# Tuning a minibinder against the TMX1 thioredoxin domain

The starting design is an 80-residue helical minibinder that lays its first helix across the thioredoxin domain of human thioredoxin-related transmembrane protein 1 (TMX1). All structures here are predicted, and effects on binding are computed from their interfaces rather than measured.

Target sequence: RRSNVRVITDENWRELLEGDWMIEFYAPWCPACQNLQPEWESFAEWGEDLEVNIAKVDVTEQPGLSGRFIITALPTIYHCKDGEFRRYQGPRTKKDFINFISDKEW

Starting design: NEAEAEQSLFIFAITSLKLLEREGVDIGDDIREFIKRFEEAGGKEIDDFLRADPENREIYERLLQRFRENRDLFERLRLQ

Backbone model:
């Protein structure tokens, strides 16, 4: 099944400057990132209804973005609206991601 | 805690070294191979990986030293 999670790279990151985004910084070898993956994929299925773009960045392949955002822990999740980035620090479940967007908790 | 801090430092160090290497800085073959071996092992914490082989610890210490030596250059590059 095709994933609803967009892949953001050092080459296309300017897409984040418009619209509403939830972005996961991850590494393939990170155990917590592996545990989050099904929740993130499930959350992304709600993206159209919530009018939010769900994305991921592989920090092992995107050192520019990793440096720009000073990624020192994985996973790290940001919310972005019209180019304004804020770190998401809530619980890492689909329900809490959906509620965060629905209730505009930023 | 100390395990989380070590993992955080390692994550920052390897991503910093990858940016430096992309920009032409020589990080050393032993460090490059160490990062490759760690990433291919999949699902490991850095402390478990270091415990498996004493030679890994020596290379890891060199990795951290290379990161610290180039910290100012990394800070300049990440802001481009």
């Amino acid at each position: 099944r095709r994933s609803n999670v967009r892949v953001i790279t050092d080459e296309n990151w300017r897409e984040l400057l418009e619209g509403d985004w939830m972005i996961e910084f991850y590494a393939p070898w990170c155990p917590a990132c592996q545990n989050l993956q099904p929740e993130w994929e499930s959350f992304a299925e709600w993206g159209e209804d919530l009018e939010v773009n769900i994305a991921k960045v592989d920090v092992t392949e995107q050192p520019g973005l990793s440096g720009r955002f000073i990624i020192t822990a994985l996973p790290t999740i940001y919310h972005c609206k019209d180019g304004e980035f804020r770190r998401y620090q809530g619980p890492r479940t689909k329900k809490d991601f959906i509620n965060f967007i629905s209730d505009k908790e930023w | 805690n100390e395990a989380e801090a070590e993992q955080s430092l390692f994550i920052f160090a390897i991503t910093s070294l990858k940016l430096l290497e992309r920009e032409g800085v020589d990080i050393g073959d032993d460090i490059r191979e160490f990062i490759k071996r760690f990433e291919e092992a999949g699902g490991k914490e850095i402390d478990d990986f270091l415990r498996a082989d004493p030679e890994n610890r020596e290379i890891y210490e060199r990795l951290l030293q290379r990161f610290r030596e180039n910290r100012d250059l990394f800070e300049r590059l990440r802001l481009q």

Along binder helix 1, Ser8, Ile11 and Phe12 meet the target loop from Ile70 to Leu74. Thr15, Lys18 and Leu19 cover target Val59, Thr60, Pro63 and Ser66, and Arg22 pairs with target Asp10. Helix 2 rests against target Trp29, while helix 4 and the tail reach target Gly67, Arg68 and Ile70.

Each round modifies the incumbent, the best design so far. Residues belong to the binder unless labelled as the target's.

## Round 1: Thr15→Ile, Lys18→Arg and Lys44→Pro

Thr15 sits against target Val59 and Ser66. Lys18 touches target Thr60 and Pro63, hydrogen-bonding to the former's backbone, and the loop residue Lys44 grazes target Trp29.

The computed verdict on these substitutions is greatly improved binding, and the variant becomes the incumbent. Ile15 keeps threonine's partners and adds target Pro63 and Ile71. Arg18 keeps the packing without the hydrogen bond, Pro44 makes no lasting contact, and some contacts with target Trp29 disappear. A larger nonpolar side chain at 15 plausibly suits this hydrophobic patch, but no substitution can be credited alone.

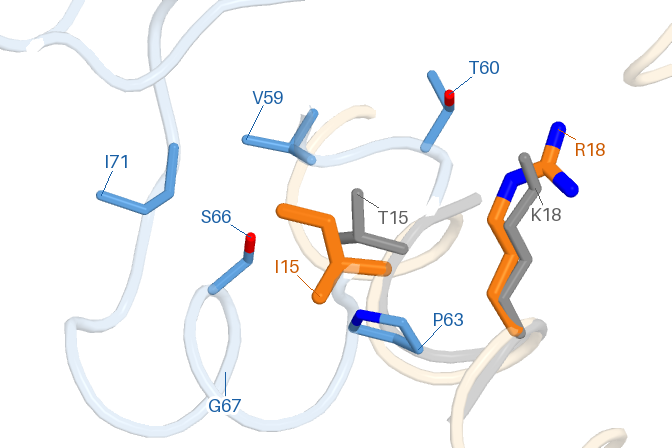
Thr15→Ile and Lys18→Arg, with old side chains gray, new ones orange, and target residues, including Val59, Thr60, Pro63 and Ile71, blue. Only one of the repeated predictions is pictured each time, with dashes for its possible hydrogen bonds; a bond that most other predictions lack is treated as absent in the text.

## Round 2: Ala5→Glu, Asp48→Ser and Glu61→Gln

These positions lie in helices 1, 3 and 4, respectively, and none has a stable target contact.

Given these substitutions, the model would expect essentially unaltered binding, so the incumbent stays. The new residues also remain off the interface, which probably explains the tolerance, although Glu39 loses a hydrogen bond to target Trp29.

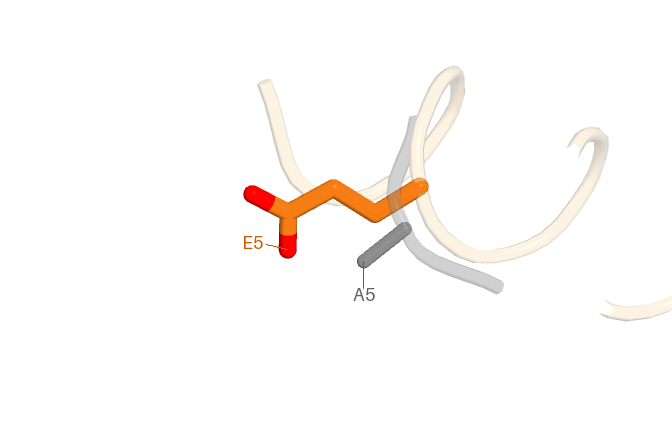
Ala5→Glu, with no target residue near enough to draw.

## Round 3: Glu39→Asn and Gly43→Ile

Glu39 in helix 2 leans on target Trp29 and hydrogen-bonds to it. Gly43, in the following loop, just brushes the same residue.

Predicted binding strength for this variant seems far lower than for the incumbent, and it is dropped. Asn39 preserves both interactions, Ile43 has no steady partner, and contacts elsewhere are both gained and lost, so contacts do not explain the decline. The loop may need a backbone shape that glycine adopts more easily than isoleucine.

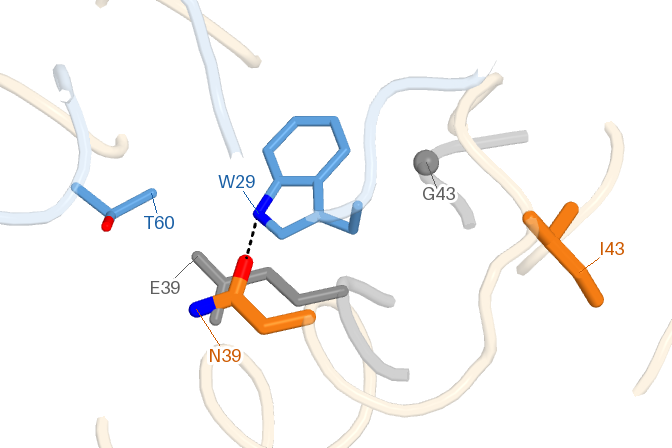
Glu39→Asn and Gly43→Ile beside target Trp29 and Thr60.

## Round 4: Arg18→Ile

Arg18 extends from helix 1 across target Thr60 and Pro63.

The isoleucine variant shows sharply reduced binding in the prediction and is set aside. It cannot be placed reliably on the target. A short, branched side chain may lack the reach and polar tip that suit this site.

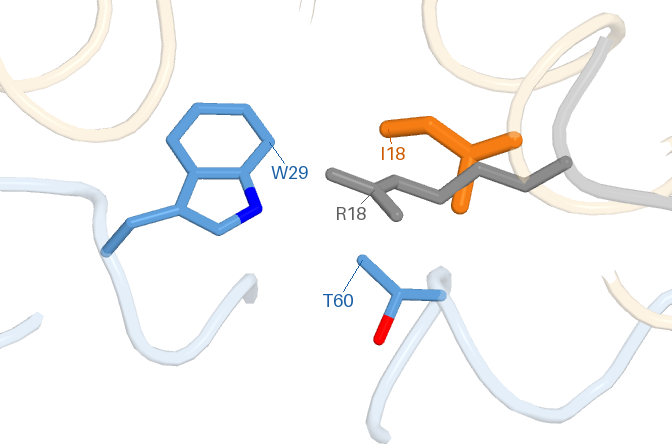
Arg18→Ile with target Trp29 and Thr60, the old binder overlaid on the new pose.

## Round 5: Arg22→His

Arg22, further along helix 1, forms a salt bridge with target Asp10.

With histidine here, modelled binding worsens greatly, and arginine stays. No dependable bound arrangement emerges. Histidine is shorter and mostly uncharged at neutral pH, so it probably cannot sustain the charge pair.

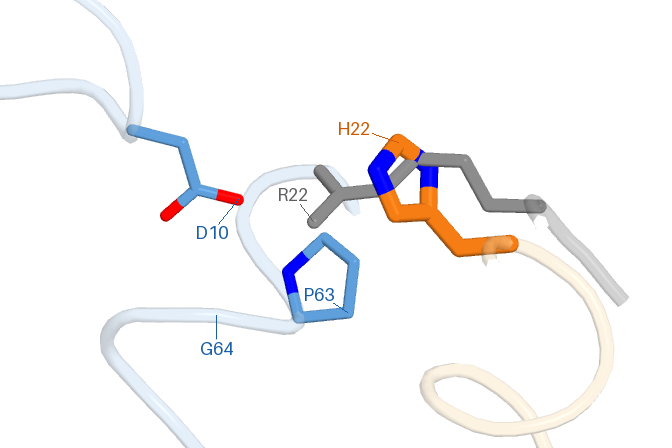
Arg22→His with target Asp10, Pro63 and Gly64.

## Round 6: Ser8→Ala

Ser8, early in helix 1, only skims target Thr72 in the incumbent.

The predicted verdict on Ser8→Ala is roughly unchanged binding, and serine is retained. Ala8 settles against target Thr72, while Glu39 loses its hydrogen bond to target Trp29. The serine hydroxyl appears dispensable.

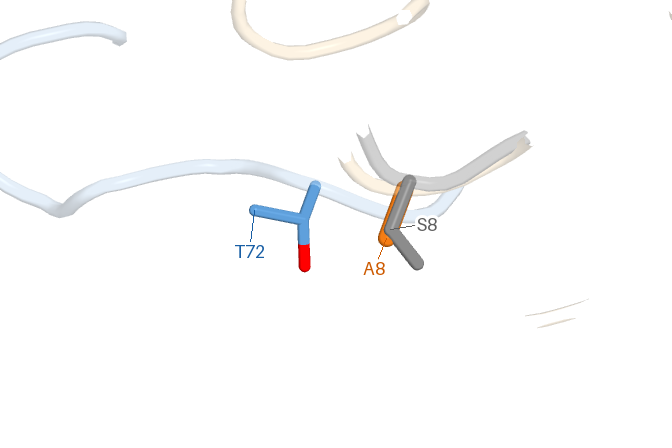
Ser8→Ala next to target Thr72.

## Round 7: Phe38→Tyr

Phe38 in helix 2 rests against target Trp29.

Given Phe38→Tyr, the model would expect slightly improved binding, and the substitution is carried forward. Tyr38 touches the same tryptophan, so the contacts offer no clear explanation. Its hydroxyl may suit a partly exposed position.

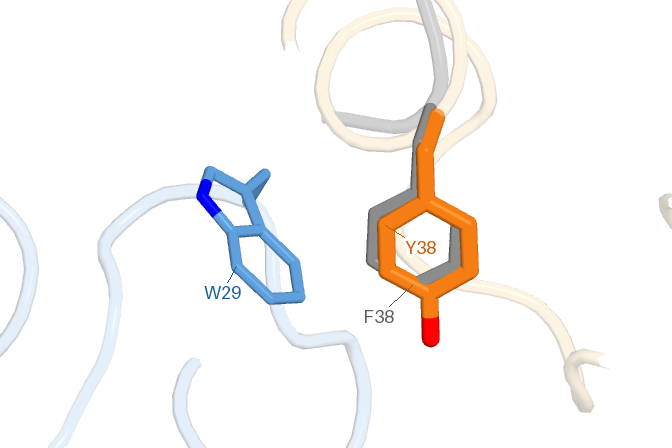
Phe38→Tyr beside target Trp29.

## Round 8: Phe12→Ser, Ile15→Met and Arg78→Ser

Phe12 covers target Ile70 and Thr72, and Ile15 meets target Pro63, Ser66 and Ile71. From helix 4, Arg78 lies over target Gly67 and Ile70 and hydrogen-bonds to the backbone of target Gly67 and Arg68.

Computed binding strength seems far lower than for the incumbent, which stands. The variant finds no convincing pose. The serines remove much of the packing surface and methionine changes its shape, but their separate effects are unknown.

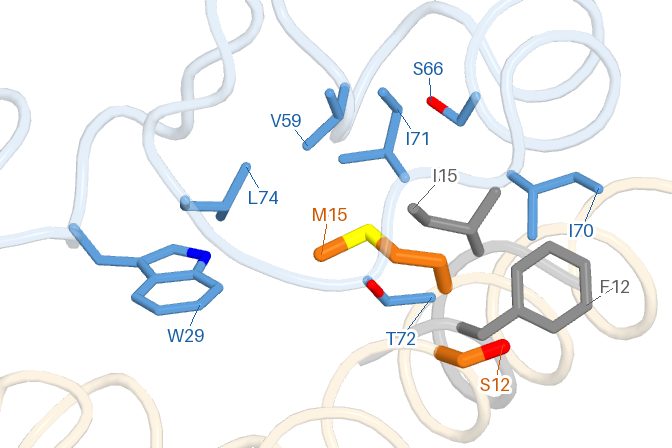
Ile15→Met and Phe12→Ser among target residues including Val59, Ser66, Ile70 and Thr72.

## Round 9: Glu39→Trp and Arg78→His

Glu39 hydrogen-bonds to target Trp29, and Arg78 to the target backbone at Gly67 and Arg68.

This variant shows much weaker predicted binding and is discarded. Its position on the target is uncertain. Histidine may fall short of the backbone that arginine reaches, or the bulky Trp39 may crowd the target's tryptophan.

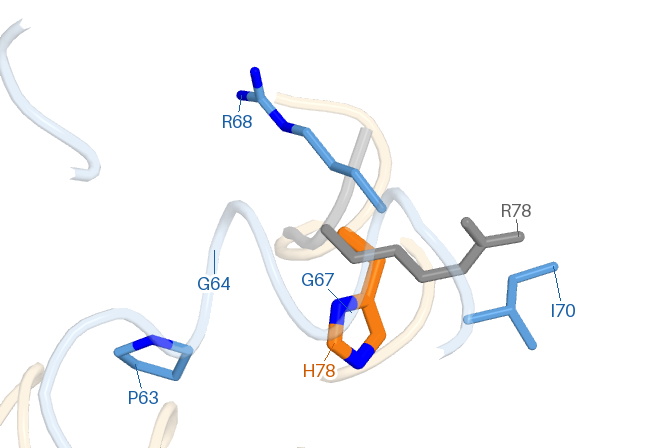
Arg78→His near target Gly67, Arg68 and Ile70.

## Round 10: Ile15→Phe, Glu39→Arg and Leu79→Tyr

Ile15 nestles among target Pro63, Ser66 and Ile71, Glu39 meets target Trp29, and the backbone of Leu79 hydrogen-bonds to target Arg68.

With these substitutions, expected binding worsens severely, so none is kept. No trustworthy complex is available to inspect. Phenylalanine could overfill the space at 15, though the charge reversal at 39 or the larger ring-bearing residue at 79 could also be responsible.

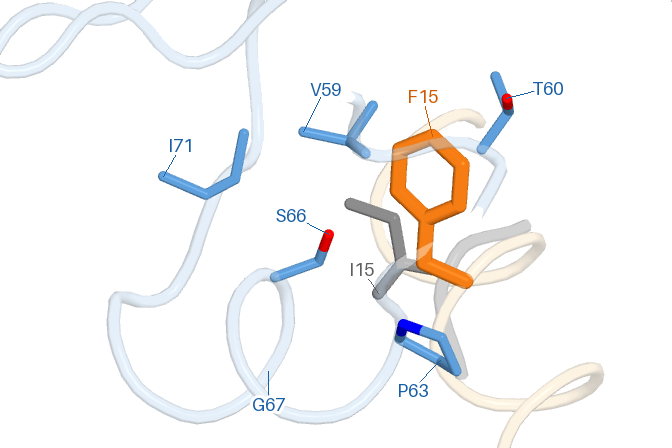
Ile15→Phe amid target Val59, Pro63, Ser66 and Ile71.

## Round 11: Arg18→His

Arg18 still spans target Thr60 and Pro63.

The modelled verdict on Arg18→His is greatly reduced binding, and the incumbent remains. His18 touches target Pro63 but loses target Thr60, and both Arg78 and Leu79 lose hydrogen bonds to target Arg68. Together with the isoleucine result, this suggests that position 18 needs length, positive charge or both.

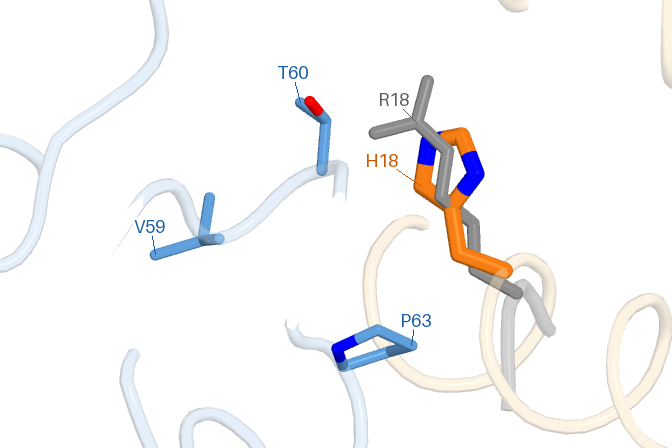
Arg18→His with target Val59, Thr60 and Pro63.

## Round 12: Glu6→Arg and Phe74→Ile

Glu6 in helix 1 has no persistent target contact, and Phe74 in helix 4 lightly brushes target Gly67.

Given this pair, the model would expect slightly improved binding, and both join the incumbent. Neither new residue steadily engages the target. Elsewhere, Ser8 gains packing with target Thr72 and Ile15 with target Val59, while Phe12, Leu19 and Tyr38 lose contact with target Thr72, Gly64 and Trp29, respectively. The binder may settle a little differently, but the cause of the gain is unclear.

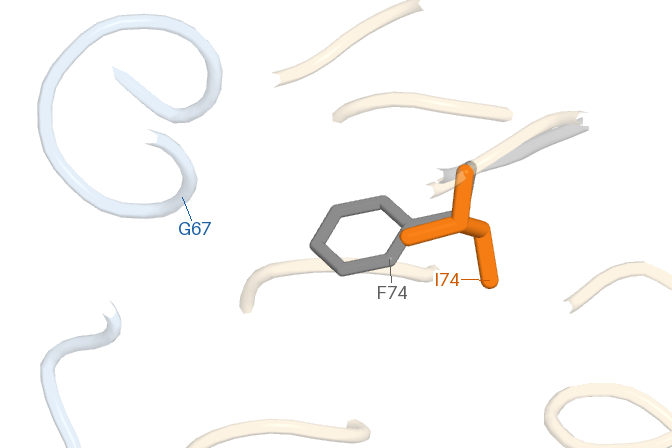
Phe74→Ile near target Gly67.

## Round 13: Ser8→Ala, Ile11→Glu and Phe12→Tyr

Ser8 and Ile11 both rest on target Thr72, and Phe12 on target Ile70.

Predicted binding strength seems far below the incumbent's, and the variant is rejected. Its placement is unreliable. Since Ala8 is tolerated alone in round 6, suspicion falls on the other two substitutions, which may bury a charge or a hydroxyl without a partner.

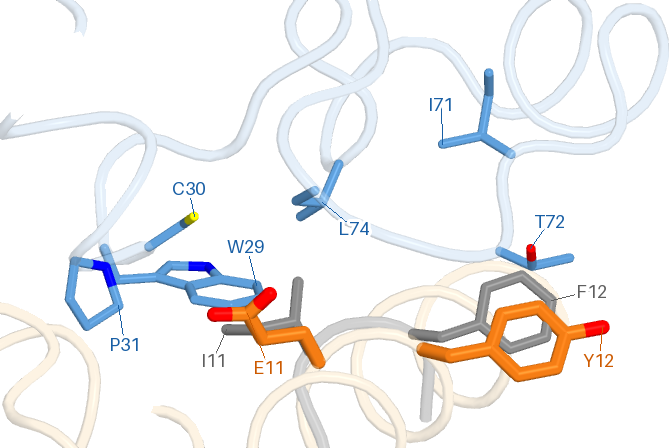
Ile11→Glu and Phe12→Tyr with target Trp29, Ile71, Thr72 and Leu74, the old binder overlaid on the new pose.

## Round 14: Ser8→Ala and Ile14→Leu

Ser8 contacts target Thr72, whereas Ile14, also in helix 1, now has no regular target partner.

The variant shows about the same computed binding and is not adopted. Ala8 keeps the contact and Leu14 stays clear, consistent with mild changes. Arg18 gains a hydrogen bond to the backbone of target Thr60 and Tyr38 regains target Trp29, so extra contacts need not mean a better prediction.

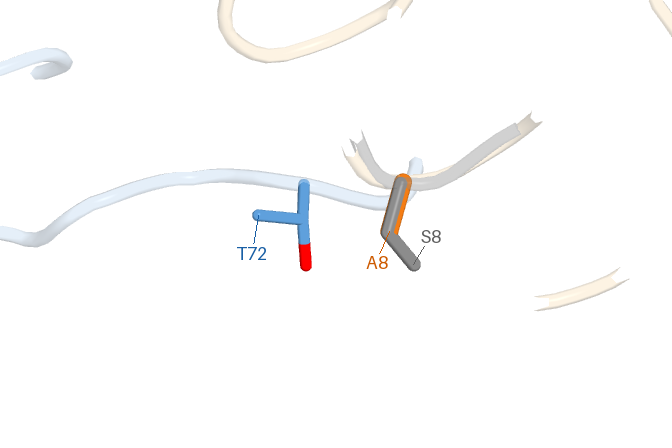
Ser8→Ala beside target Thr72.

## Round 15: Gly43→Ile

Gly43, in the loop after helix 2, makes only glancing contact with target Trp29.

With this substitution alone, predicted binding worsens greatly, and glycine stays. The model cannot dock the variant with confidence. Because the original contact is so slight, loop geometry or crowding is the likelier cause, and Ile43 could also account for round 3.

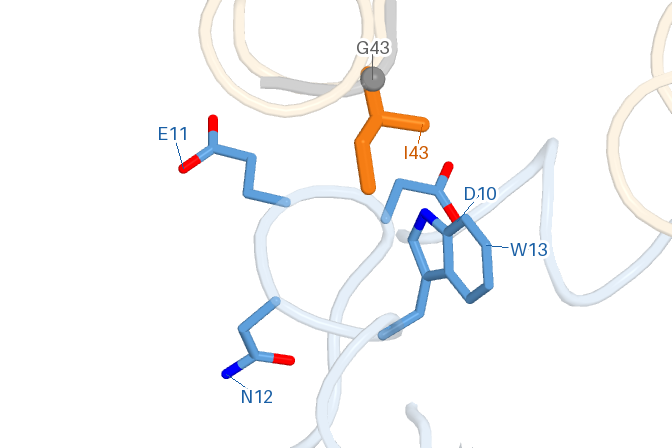
Gly43→Ile with target Asp10, Glu11, Asn12 and Trp13, the old binder overlaid on the new pose.

## Round 16: Ile11→Leu

Ile11 in helix 1 lies against target Thr72.

The computed verdict on Ile11→Leu is essentially unchanged binding, leaving the incumbent in place. Leu11 additionally reaches target Ala73 and Leu74, and Phe12 regains target Thr72, but Ser8, Ile15 and Arg78 give up interactions. These shifts may cancel, with either aliphatic side chain serving.

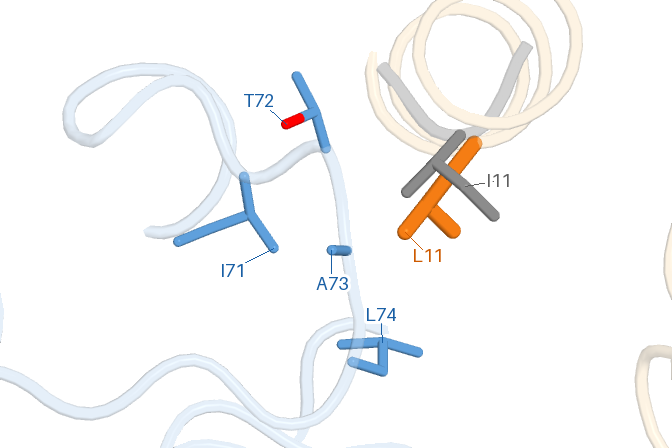
Ile11→Leu with target Ile71, Thr72, Ala73 and Leu74.

## The resulting design

The best design is the incumbent from round 12, carrying Glu6→Arg, Thr15→Ile, Lys18→Arg, Phe38→Tyr, Lys44→Pro and Phe74→Ile. Its interface is confidently modelled, and its predicted binding is far better than the starting design's.

Final sequence: NEAEARQSLFIFAIISLRLLEREGVDIGDDIREFIKRYEEAGGPEIDDFLRADPENREIYERLLQRFRENRDLIERLRLQ

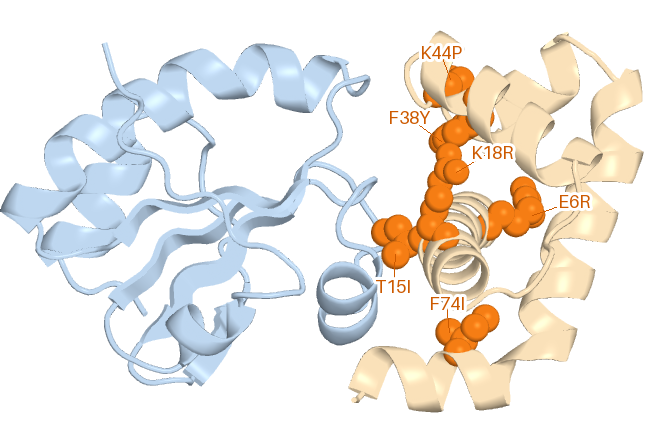
The whole final complex, with the target pale blue, the binder pale orange, and side chains that differ from the start as orange spheres.

## What this target wants from a binder

The predictions favor a helix with a nonpolar face followed by long, positively charged side chains. Isoleucine or leucine at 11 meets target Thr72, Phe12 covers target Ile70, and Ile15 fits among target Val59, Pro63, Ser66 and Ile71, although positions 12 and 15 are never varied alone. The evidence is more direct for Arg18, over target Pro63, and Arg22, paired with target Asp10.

Around that helix, the favored designs keep glycine at 43, Glu39 against target Trp29, and Arg78 with the neighboring backbone hydrogen-bonding to target Gly67 and Arg68. Support for 39 and 78 comes only from combined substitutions. Tyrosine has a slight edge at 38, and position 8 accepts serine or alanine.

The predictions argue most clearly against shorter, uncharged residues at 18 or 22 and a bulky, branched one at 43. More tentatively, they discourage polar groups at 11 and 12, larger side chains at 15 or 39, and shortening Arg78.